Designing a nanobody against a YlxR domain-containing protein

The target is a YlxR domain-containing protein from unclassified Chloroflexota, possibly one domain of it: MRSLPQRTCVACRTARSKRELVRVVRSPTGELSVDLRGKAPGRGAYLDPDAGCLERGLAEGVLARALEIDIDGVTADRLRGELAAAAKERRPSA

The starting binder is a nanobody, numbered sequentially along its chain: QVQLQESGGGLVQAGGSLRLSCAASGNIFDLILIGWYRQAPGKEREFVAAINSGGGGAYADSVKGRFTISRDNAKNTVYLQMNSLKPEDTAVYYCASAASLYWGQGTQVTVSS

Backbone model:
Amino acid sequence: MRSLPQRTCVACRTARSKRELVRVVRSPTGELSVDLRGKAPGRGAYLDPDAGCLERGLAEGVLARALEIDIDGVTADRLRGELAAAAKERRPSA
Amino acid sequence: QVQLQESGGGLVQAGGSLRLSCAASGNIFDLILIGWYRQAPGKEREFVAAINSGGGGAYADSVKGRFTISRDNAKNTVYLQMNSLKPEDTAVYYCASAASLYWGQGTQVTVSS
Repeated sequence: MRSLPQRTCVACRTARSKRELVRVVRSPTGELSVDLRGKAPGRGAYLDPDAGCLERGLAEGVLARALEIDIDGVTADRLRGELAAAAKERRPSA
Repeated sequence: QVQLQESGGGLVQAGGSLRLSCAASGNIFDLILIGWYRQAPGKEREFVAAINSGGGGAYADSVKGRFTISRDNAKNTVYLQMNSLKPEDTAVYYCASAASLYWGQGTQVTVSS
């Protein structure tokens, strides 16, 4: 089988195809955002859209370490909500 | 870039309802993840709700069960239906693409007790 581009979830360390993961990006100006298209400039980290991986990424500081930036509570709450909506795009009911 | 314009704010009594609109100047297909955010005086801007291109939504805990986000791609518009409003929902509400977070003037929602 020809290999699709692979990325590793920073929370669970499982490799999956890039399209199965959600990218969080730190922009060149230091702003954190959810990048469903994968084209936003900046340092990216990928998360499995599983609820456990999303929460570990935020609550256990995994995203902050991968992106080399502190994530305060207000930003973490925003990312949690945005990631929840984005995860539905990656795993719509299946 | 697509520009987003908020409208529909106003003064409402506690327990009331409002529907906010977020109109896109371009094709909303380019707005894959759109969010509503709010900022009360003296507080940081906070997440309220987000919707993906397929219509799947997610909400802040403080608004779950009371607010509903939806989109009408034919009208290039995202809506926030706000029910059972409380004084603590008083804020300026902004919509933005989650990927770029460009902020406009927002629309004021004031909930009186």

However plausible, all structures and binding effects described here are computed, not measured.

1. Entry for Ile51Thr, Gly56Ala, Ala98Val and Ala99Ser, binder against the target: a predicted improvement on the starting sequence. In the binder's CDR2, Ala56 rests against target Lys88, which glycine only grazed, so the added methyl may supply useful surface. Thr51 stays marginal to target Ala85. In CDR3, Val98 keeps the contact with target Glu82, and Ser99 only brushes target Ser33 and Val34. Elsewhere, binder Ile32 reaches target Glu89, while binder Leu33 and Glu44 lose some packing. No single mutation can take the credit, and all four enter the parent sequence.

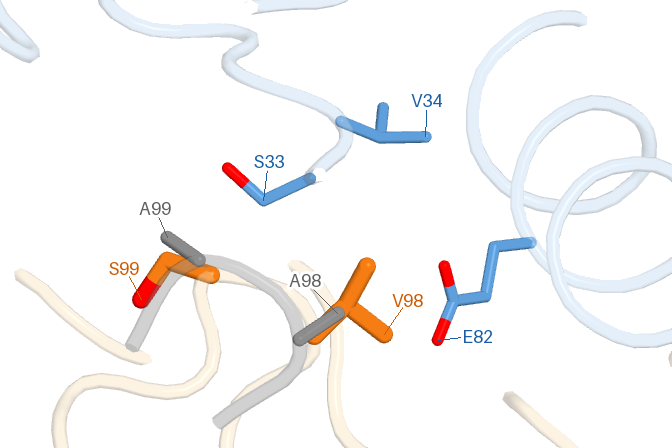
Ala98Val and Ala99Ser near target Ser33, Val34 and Glu82, with old side chains gray, new ones orange and target residues blue. Here and below, any dashes link polar atoms that lie close in one sampled model; the description keeps to bonds found in a majority of the models.

2. The thing to know about Asn52Ser, Ser53Asn, Gly57Asn and Ser99Val is that they are predicted to weaken the interaction greatly. In the parent sequence, CDR2 holds a target helix by hydrogen bonds: Asn52 to the backbone of target Ala85, Ser53 to target Glu89, and the Gly57 backbone to target Lys88. The mutant has no reliable pose. Such bonds depend on reach and angle, so even exchanges between polar residues may disrupt them.

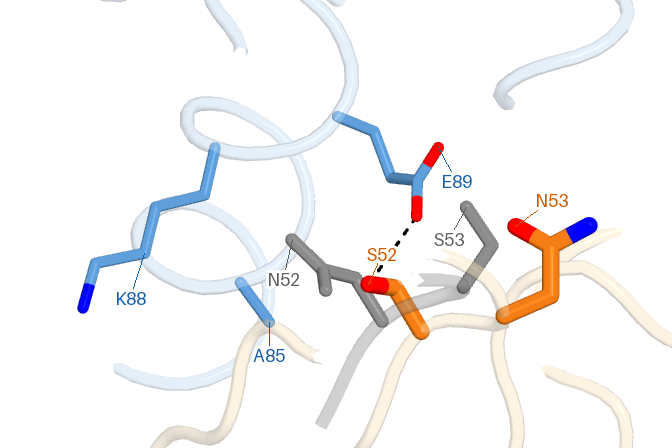
Asn52Ser and Ser53Asn near target Ala85, Lys88 and Glu89.

3. Consequence of Ile34Met and Leu101Gly: stronger predicted binding. Neither binder position, in CDR1 and CDR3 respectively, touches the target consistently before or after. Binder Asp30 gains packing against target Arg37, Leu33 regains target Val34, and Val98 moves from target Glu82 to Ser33, while Leu33 and Phe47 give up some helix contact. The effect may be an indirect settling of the loops toward the target's strand, though the contacts do not establish this. This mutant becomes the parent sequence.

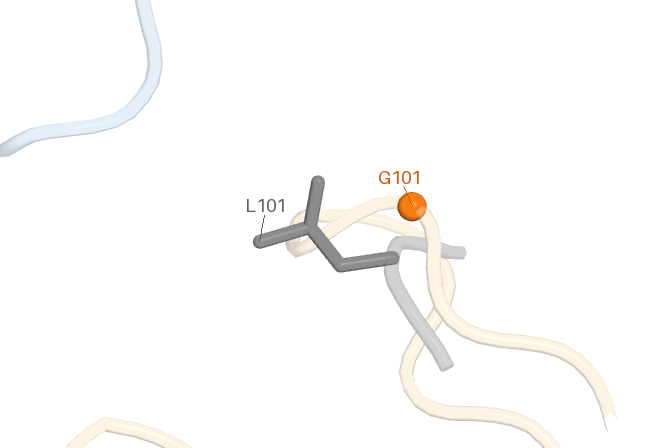
Leu101Gly, with no target residue near enough to draw.

4. With Leu33His and Val98His, predicted binding worsens sharply. Binder Leu33 normally sits against target Val34, Leu36 and Ala85, a nonpolar patch spanning strand, loop and helix, while binder Val98 lies against target Ser33. Histidine's polar ring is probably a poor substitute on that patch, and no convincing complex emerges.

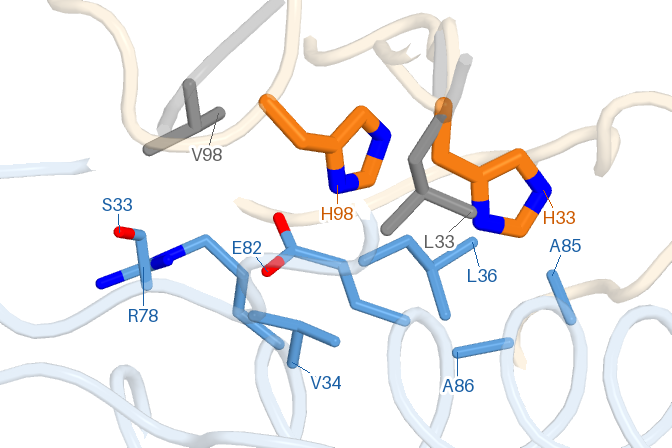
Leu33His and Val98His overlaid on the parent pose, near target Ser33, Val34, Leu36 and Ala85.

5. Entry for Ile28Pro, Ile32Asp, Asn52Thr and Gly57Thr: a large predicted regression from the parent sequence. Binder Asp32 keeps isoleucine's contacts with target Leu36 and Arg37 and forms a salt bridge to that arginine, but binder Asp30 loses its own. Thr52 hydrogen-bonds to target Glu89 instead of the Ala85 backbone, Thr57 keeps the backbone bond to target Lys88, and Pro28 makes no lasting contact. The new salt bridge thus only replaces an old one, and a charge beside target Leu36 may be costly.

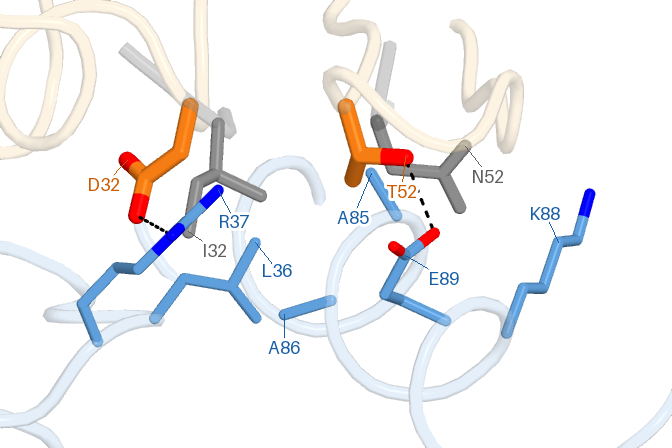
Asn52Thr and Ile32Asp near target Leu36, Arg37, Ala85 and Glu89.

6. The thing to know about Leu33Ser and Asn52Asp is that they greatly weaken the modelled interaction. The binder finds no dependable placement. Serine is likely too small and polar to cover target Val34 and Leu36. Aspartate resembles asparagine in shape, but it cannot donate a hydrogen bond to the target's Ala85 backbone and would put negative charge beside target Glu89.

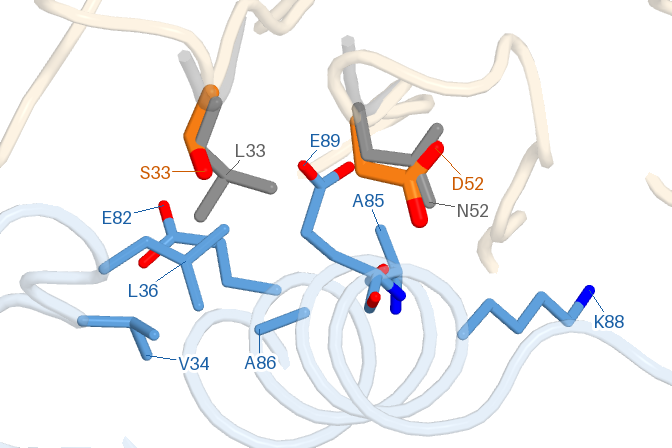
Leu33Ser and Asn52Asp overlaid on the parent pose, near target Val34, Leu36, Ala85 and Glu89.

7. Consequence of Ile32Glu and Thr51Ile: much weaker predicted binding. Binder Ile32 lies against target Leu36 and Arg37, whereas glutamate only skims Leu36 and forms no salt bridge. Binder Leu33 also loses target Val34. Position 51, back to its starting residue, remains peripheral to target Ala85, so lost nonpolar packing in CDR1 is the likelier explanation.

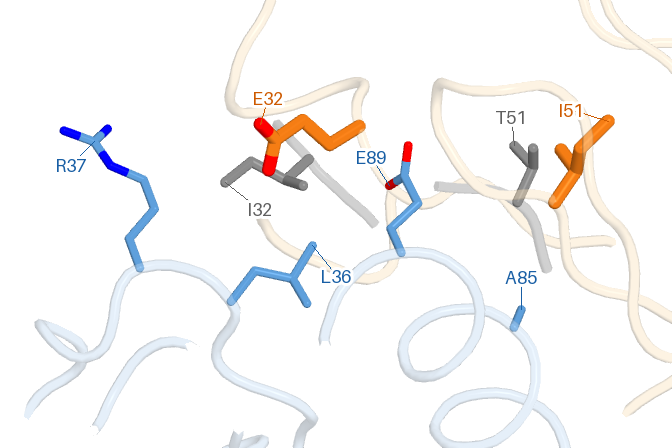
Ile32Glu and Thr51Ile near target Leu36, Arg37 and Ala85.

8. For Asp30Ala and Thr51Glu, expected binding falls steeply. Alanine removes the carboxylate that pairs with target Arg37, and glutamate brings charge to a binder position that scarcely reaches target Ala85. Either could be responsible, and the pose is too uncertain to tell.

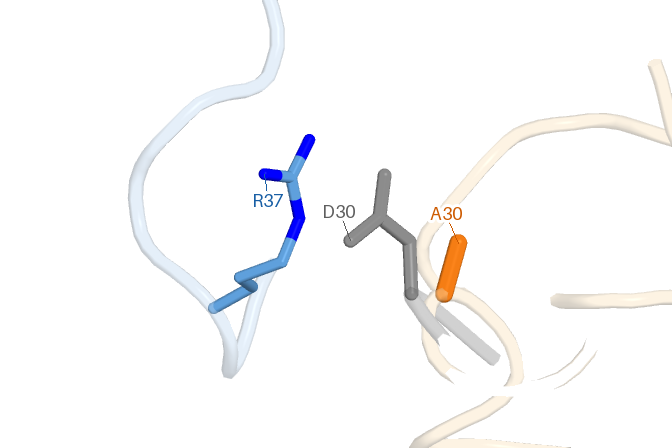
Asp30Ala overlaid on the parent pose, near target Arg37.

9. Entry for Leu33Glu and Thr51Leu: a large predicted step down from the parent sequence. The binder docks differently. Its Glu33 leaves the nonpolar patch and hydrogen-bonds to target Ser27 and Thr29, while Leu51 grazes target Thr29 instead of Ala85. Burying a carboxylate is expensive, which may explain the move. New hydrogen bonds need not mean a better interface.

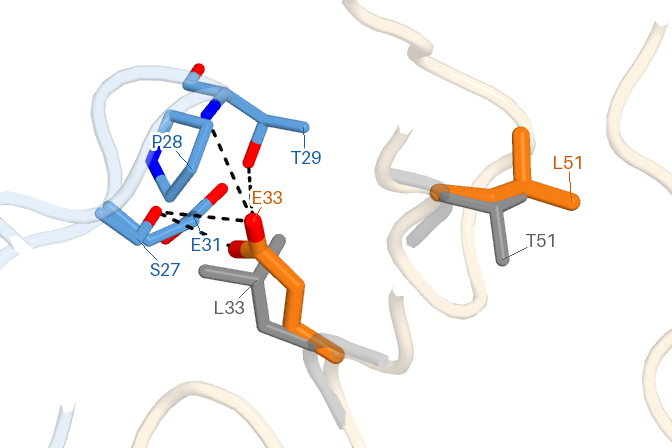
Leu33Glu and Thr51Leu near target Ser27 and Thr29, with the old binder overlaid on the new pose.

10. The thing to know about Ile32Thr, Asn52Ser, Ala58Val and Ser99Thr is that they weaken the predicted interaction. Binder Thr32 keeps target Leu36 but trades Arg37 for Glu89, and Val58 adds target Lys88 to its contacts with Ala84 and Ala85. However, Ser52 loses the bond to the target's Ala85 backbone. In the current parent, Ser99 bonds to the backbone of target Val34 and touches Asp35; Thr99 merely leans on Val34 and Leu36. The salt bridge from binder Asp30 also disappears. Extra packing apparently fails to repay these polar losses.

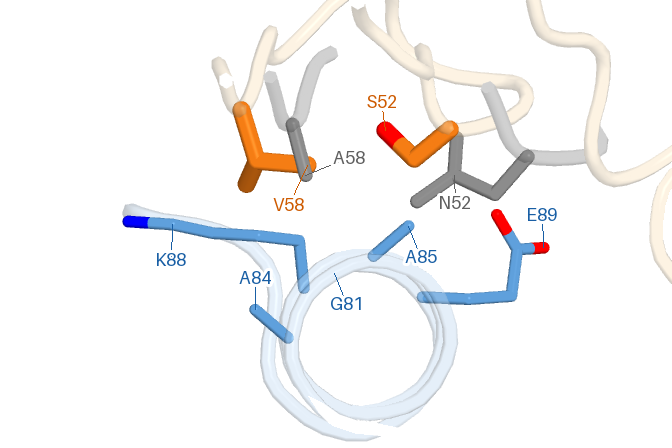
Ala58Val and Asn52Ser near target Ala84, Ala85, Lys88 and Glu89.

11. Consequence of Asp30Gly, Thr51Val, Gly57Pro and Ser99Val: severely weakened binding in the prediction. No trustworthy pose results. Glycine cannot pair with target Arg37, and Val99 has no hydroxyl to offer target Val34. Proline restricts the binder's backbone just where it bonds to target Lys88. Several polar anchors are probably compromised together.

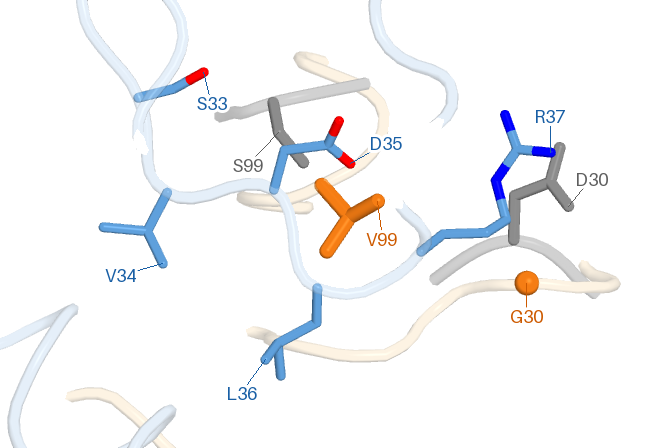
Ser99Val and Asp30Gly overlaid on the parent pose, near target Val34, Asp35 and Arg37.

12. With Leu33Ala and Ser99His, computed binding drops sharply. Alanine is nonpolar but probably too short to fill leucine's place among target Val34, Leu36 and Ala85. Histidine may crowd the target strand where serine fits. The binder's position is unresolved, so neither idea can be checked.

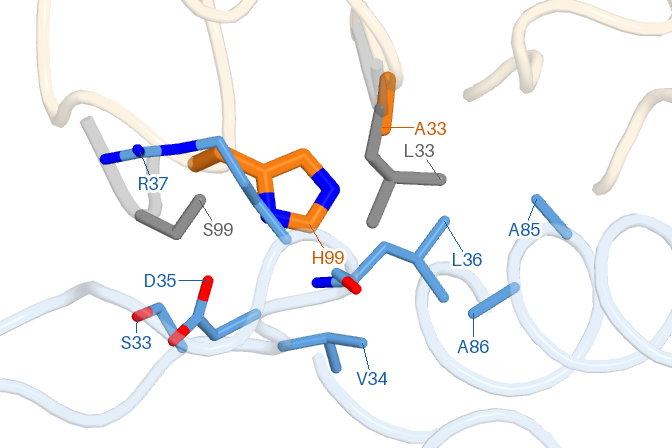
Ser99His and Leu33Ala overlaid on the parent pose, near target Val34, Asp35, Leu36 and Ala85.

13. Entry for Ala56Asp and Gly57Tyr: a major predicted regression from the parent sequence. Both binder positions meet target Lys88, the first by packing and the second through its backbone. An aspartate near lysine looks attractive, yet no credible complex forms. The charge or tyrosine's bulk may disturb this close approach.

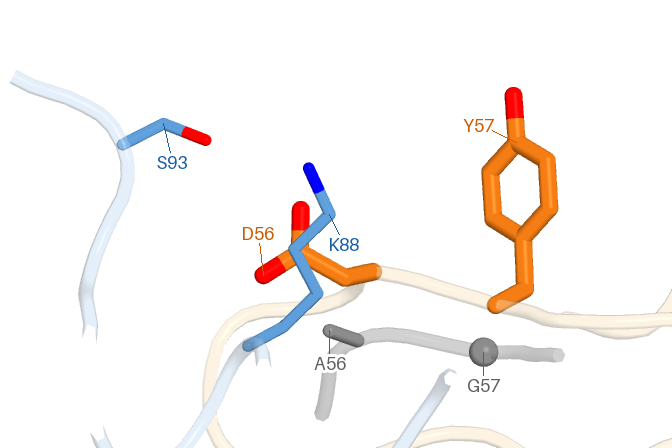
Ala56Asp and Gly57Tyr with target Lys88 and Ser93.

14. The thing to know about Ile32Gly, Leu33Val, Ala50Thr and Val98His is that they are expected to weaken the interaction substantially. The docking becomes uncertain. Shrinking both CDR1 residues presumably uncovers the patch around target Leu36. Meanwhile, larger side chains arrive at binder position 50, which skirts target Gly81, Glu82 and Ala85, and at position 98, beside target Ser33.

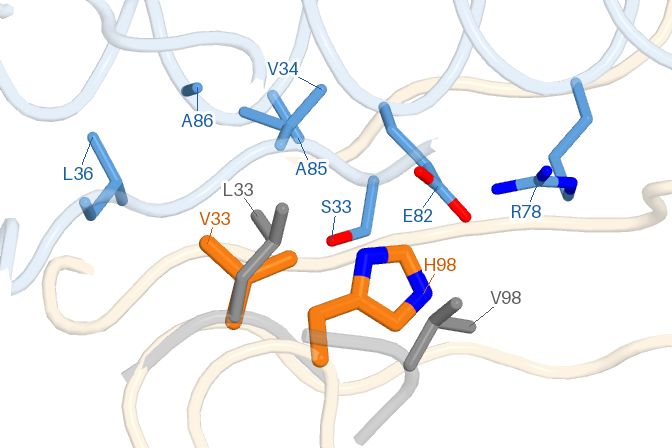
Val98His and Leu33Val overlaid on the parent pose, near target Ser33, Val34, Leu36 and Ala85.

15. Consequence of Ile32Val and Asn52Gln: far weaker modelled binding. Both mutations are conservative, yet no pose is well supported. Valine has one carbon fewer to lay against target Leu36 and Arg37, and glutamine's extra carbon may carry its amide past the target's Ala85 backbone. Side-chain length seems to matter at one or both sites.

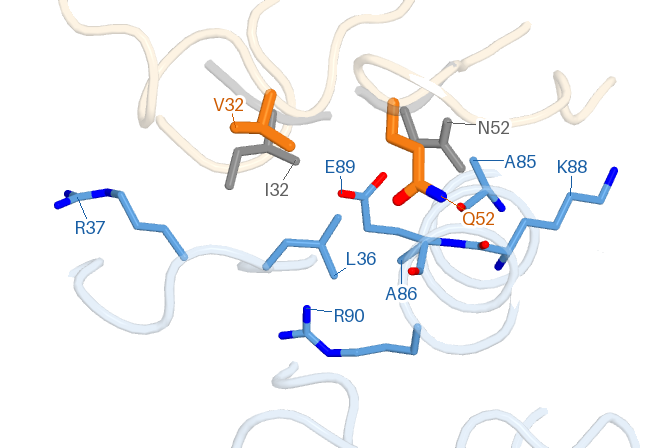
Asn52Gln and Ile32Val overlaid on the parent pose, near target Leu36, Arg37, Ala85 and Glu89.

16. For Asp30Leu, Gly57Tyr, Val98Phe and Ser99Pro, predicted binding worsens greatly. The mutant has no clear docking position. It gives up the charge facing target Arg37 and the hydroxyl near target Val34, while adding aromatic rings beside target Lys88 and Ser33. More hydrophobic bulk appears to be no substitute for a close polar fit.

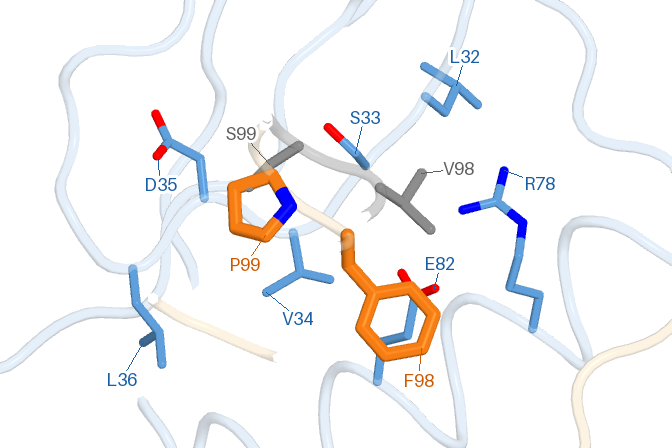
Ser99Pro and Val98Phe overlaid on the parent pose, near target Ser33, Val34 and Asp35.

17. Entry for Leu33Pro, Asn52Met, Gly54Lys and Ser99Thr: a steep predicted decline from the parent sequence. Binder position 54 lies just within reach of target Glu89, so lysine could in principle pair with it. However, proline removes leucine's reach into the nonpolar patch, and methionine lacks the amide that bonds to target Ala85. With no reliable complex, any benefit from lysine stays hidden.

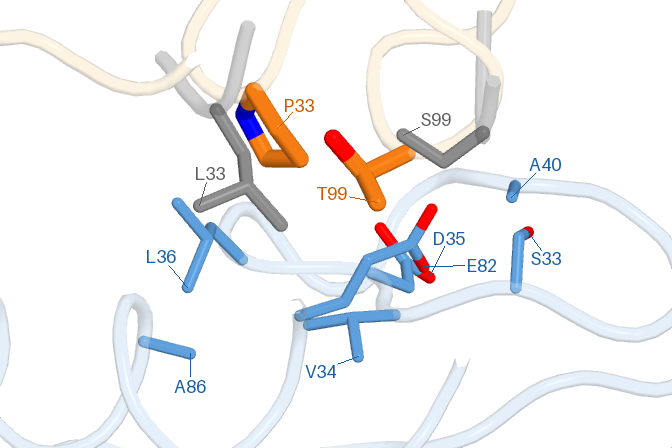
Ser99Thr and Leu33Pro near target Val34, Asp35 and Leu36.

18. The thing to know about Asp30Tyr, Ile32Met, Ala56Gly and Ser99Gly is that they greatly weaken the computed interaction. Binder Tyr30 only brushes target Arg37, and Met32 leaves target Leu36 and Arg37 for Glu89. Gly56 hardly reaches target Lys88, whose bond to binder Gly57 also goes, and Gly99 loses the bond to target Val34. New packing along the target helix seems insufficient to offset loosening in all three binder loops.

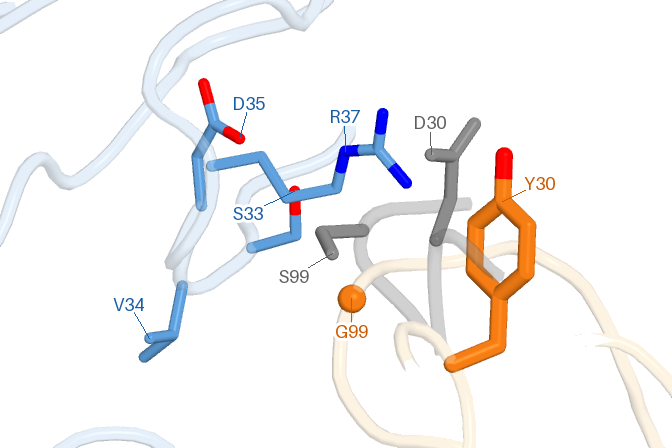
Ser99Gly and Asp30Tyr near target Ser33, Val34, Asp35 and Arg37.

19. Consequence of Leu33Met, Asn52Asp, Ser53Ile and Gly57Phe: much weaker predicted binding. Methionine preserves nonpolar character, but the CDR2 mutations put an acid and a hydrocarbon where hydrogen-bond donors faced target Ala85 and Glu89, and add bulk near target Lys88. That probably accounts for the lack of a settled pose, though methionine is not tested alone.

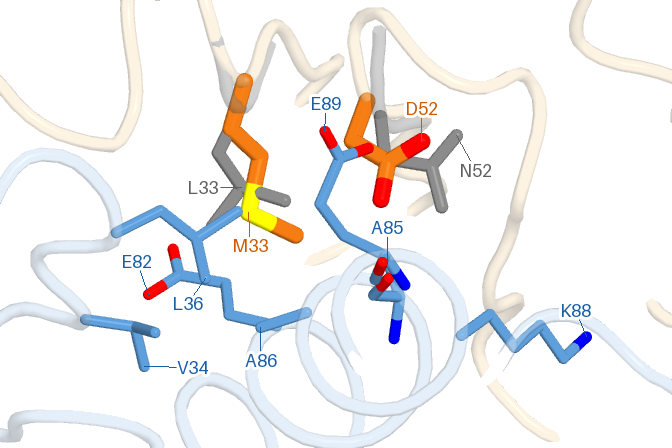
Leu33Met and Asn52Asp overlaid on the parent pose, near target Val34, Leu36, Ala85 and Glu89.

The best design is mutant 3, which carries Ile34Met, Ile51Thr, Gly56Ala, Ala98Val, Ala99Ser and Leu101Gly. It has a confidently modelled interface and is predicted to bind far better than the starting nanobody.

Its sequence is: QVQLQESGGGLVQAGGSLRLSCAASGNIFDLILMGWYRQAPGKEREFVAATNSGGAGAYADSVKGRFTISRDNAKNTVYLQMNSLKPEDTAVYYCASVSSGYWGQGTQVTVSS

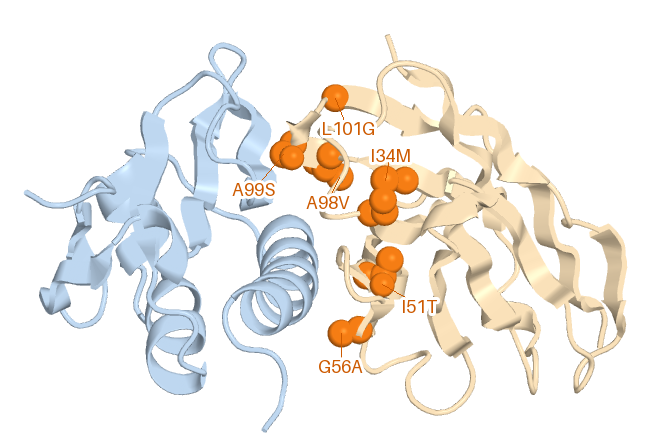
The final complex, with the target pale blue, the binder pale orange and side chains that differ from the start as orange spheres.

For this target, the predictions favor a nonpolar center surrounded by well-placed polar groups. Binder Leu33 and Ile32 cover the patch formed by target Val34, Leu36 and Ala85, and aliphatic side chains of this size appear to suit it. Beside them, acidic Asp30 pairs with target Arg37. Along the target helix, binder Asn52 and Ser53 supply short hydrogen-bonding groups to Ala85 and Glu89, while small residues at 56 to 58 sit close to Ala84, Ala85 and Lys88. At the target strand, compact Val98 meets Ser33 and the small, polar Ser99 bonds to the Val34 backbone. The framework's aromatic Tyr37 and Phe47 lie against target Arg78, with Tyr37 also bonding to Glu82, though neither is varied here.

The predictions disfavor charged or shortened side chains at binder positions 32 and 33, loss of the acid at 30, replacement of Asn52, and bulky residues at 57, 98 and 99. Because every mutant combines mutations, these preferences remain inferences about individual positions.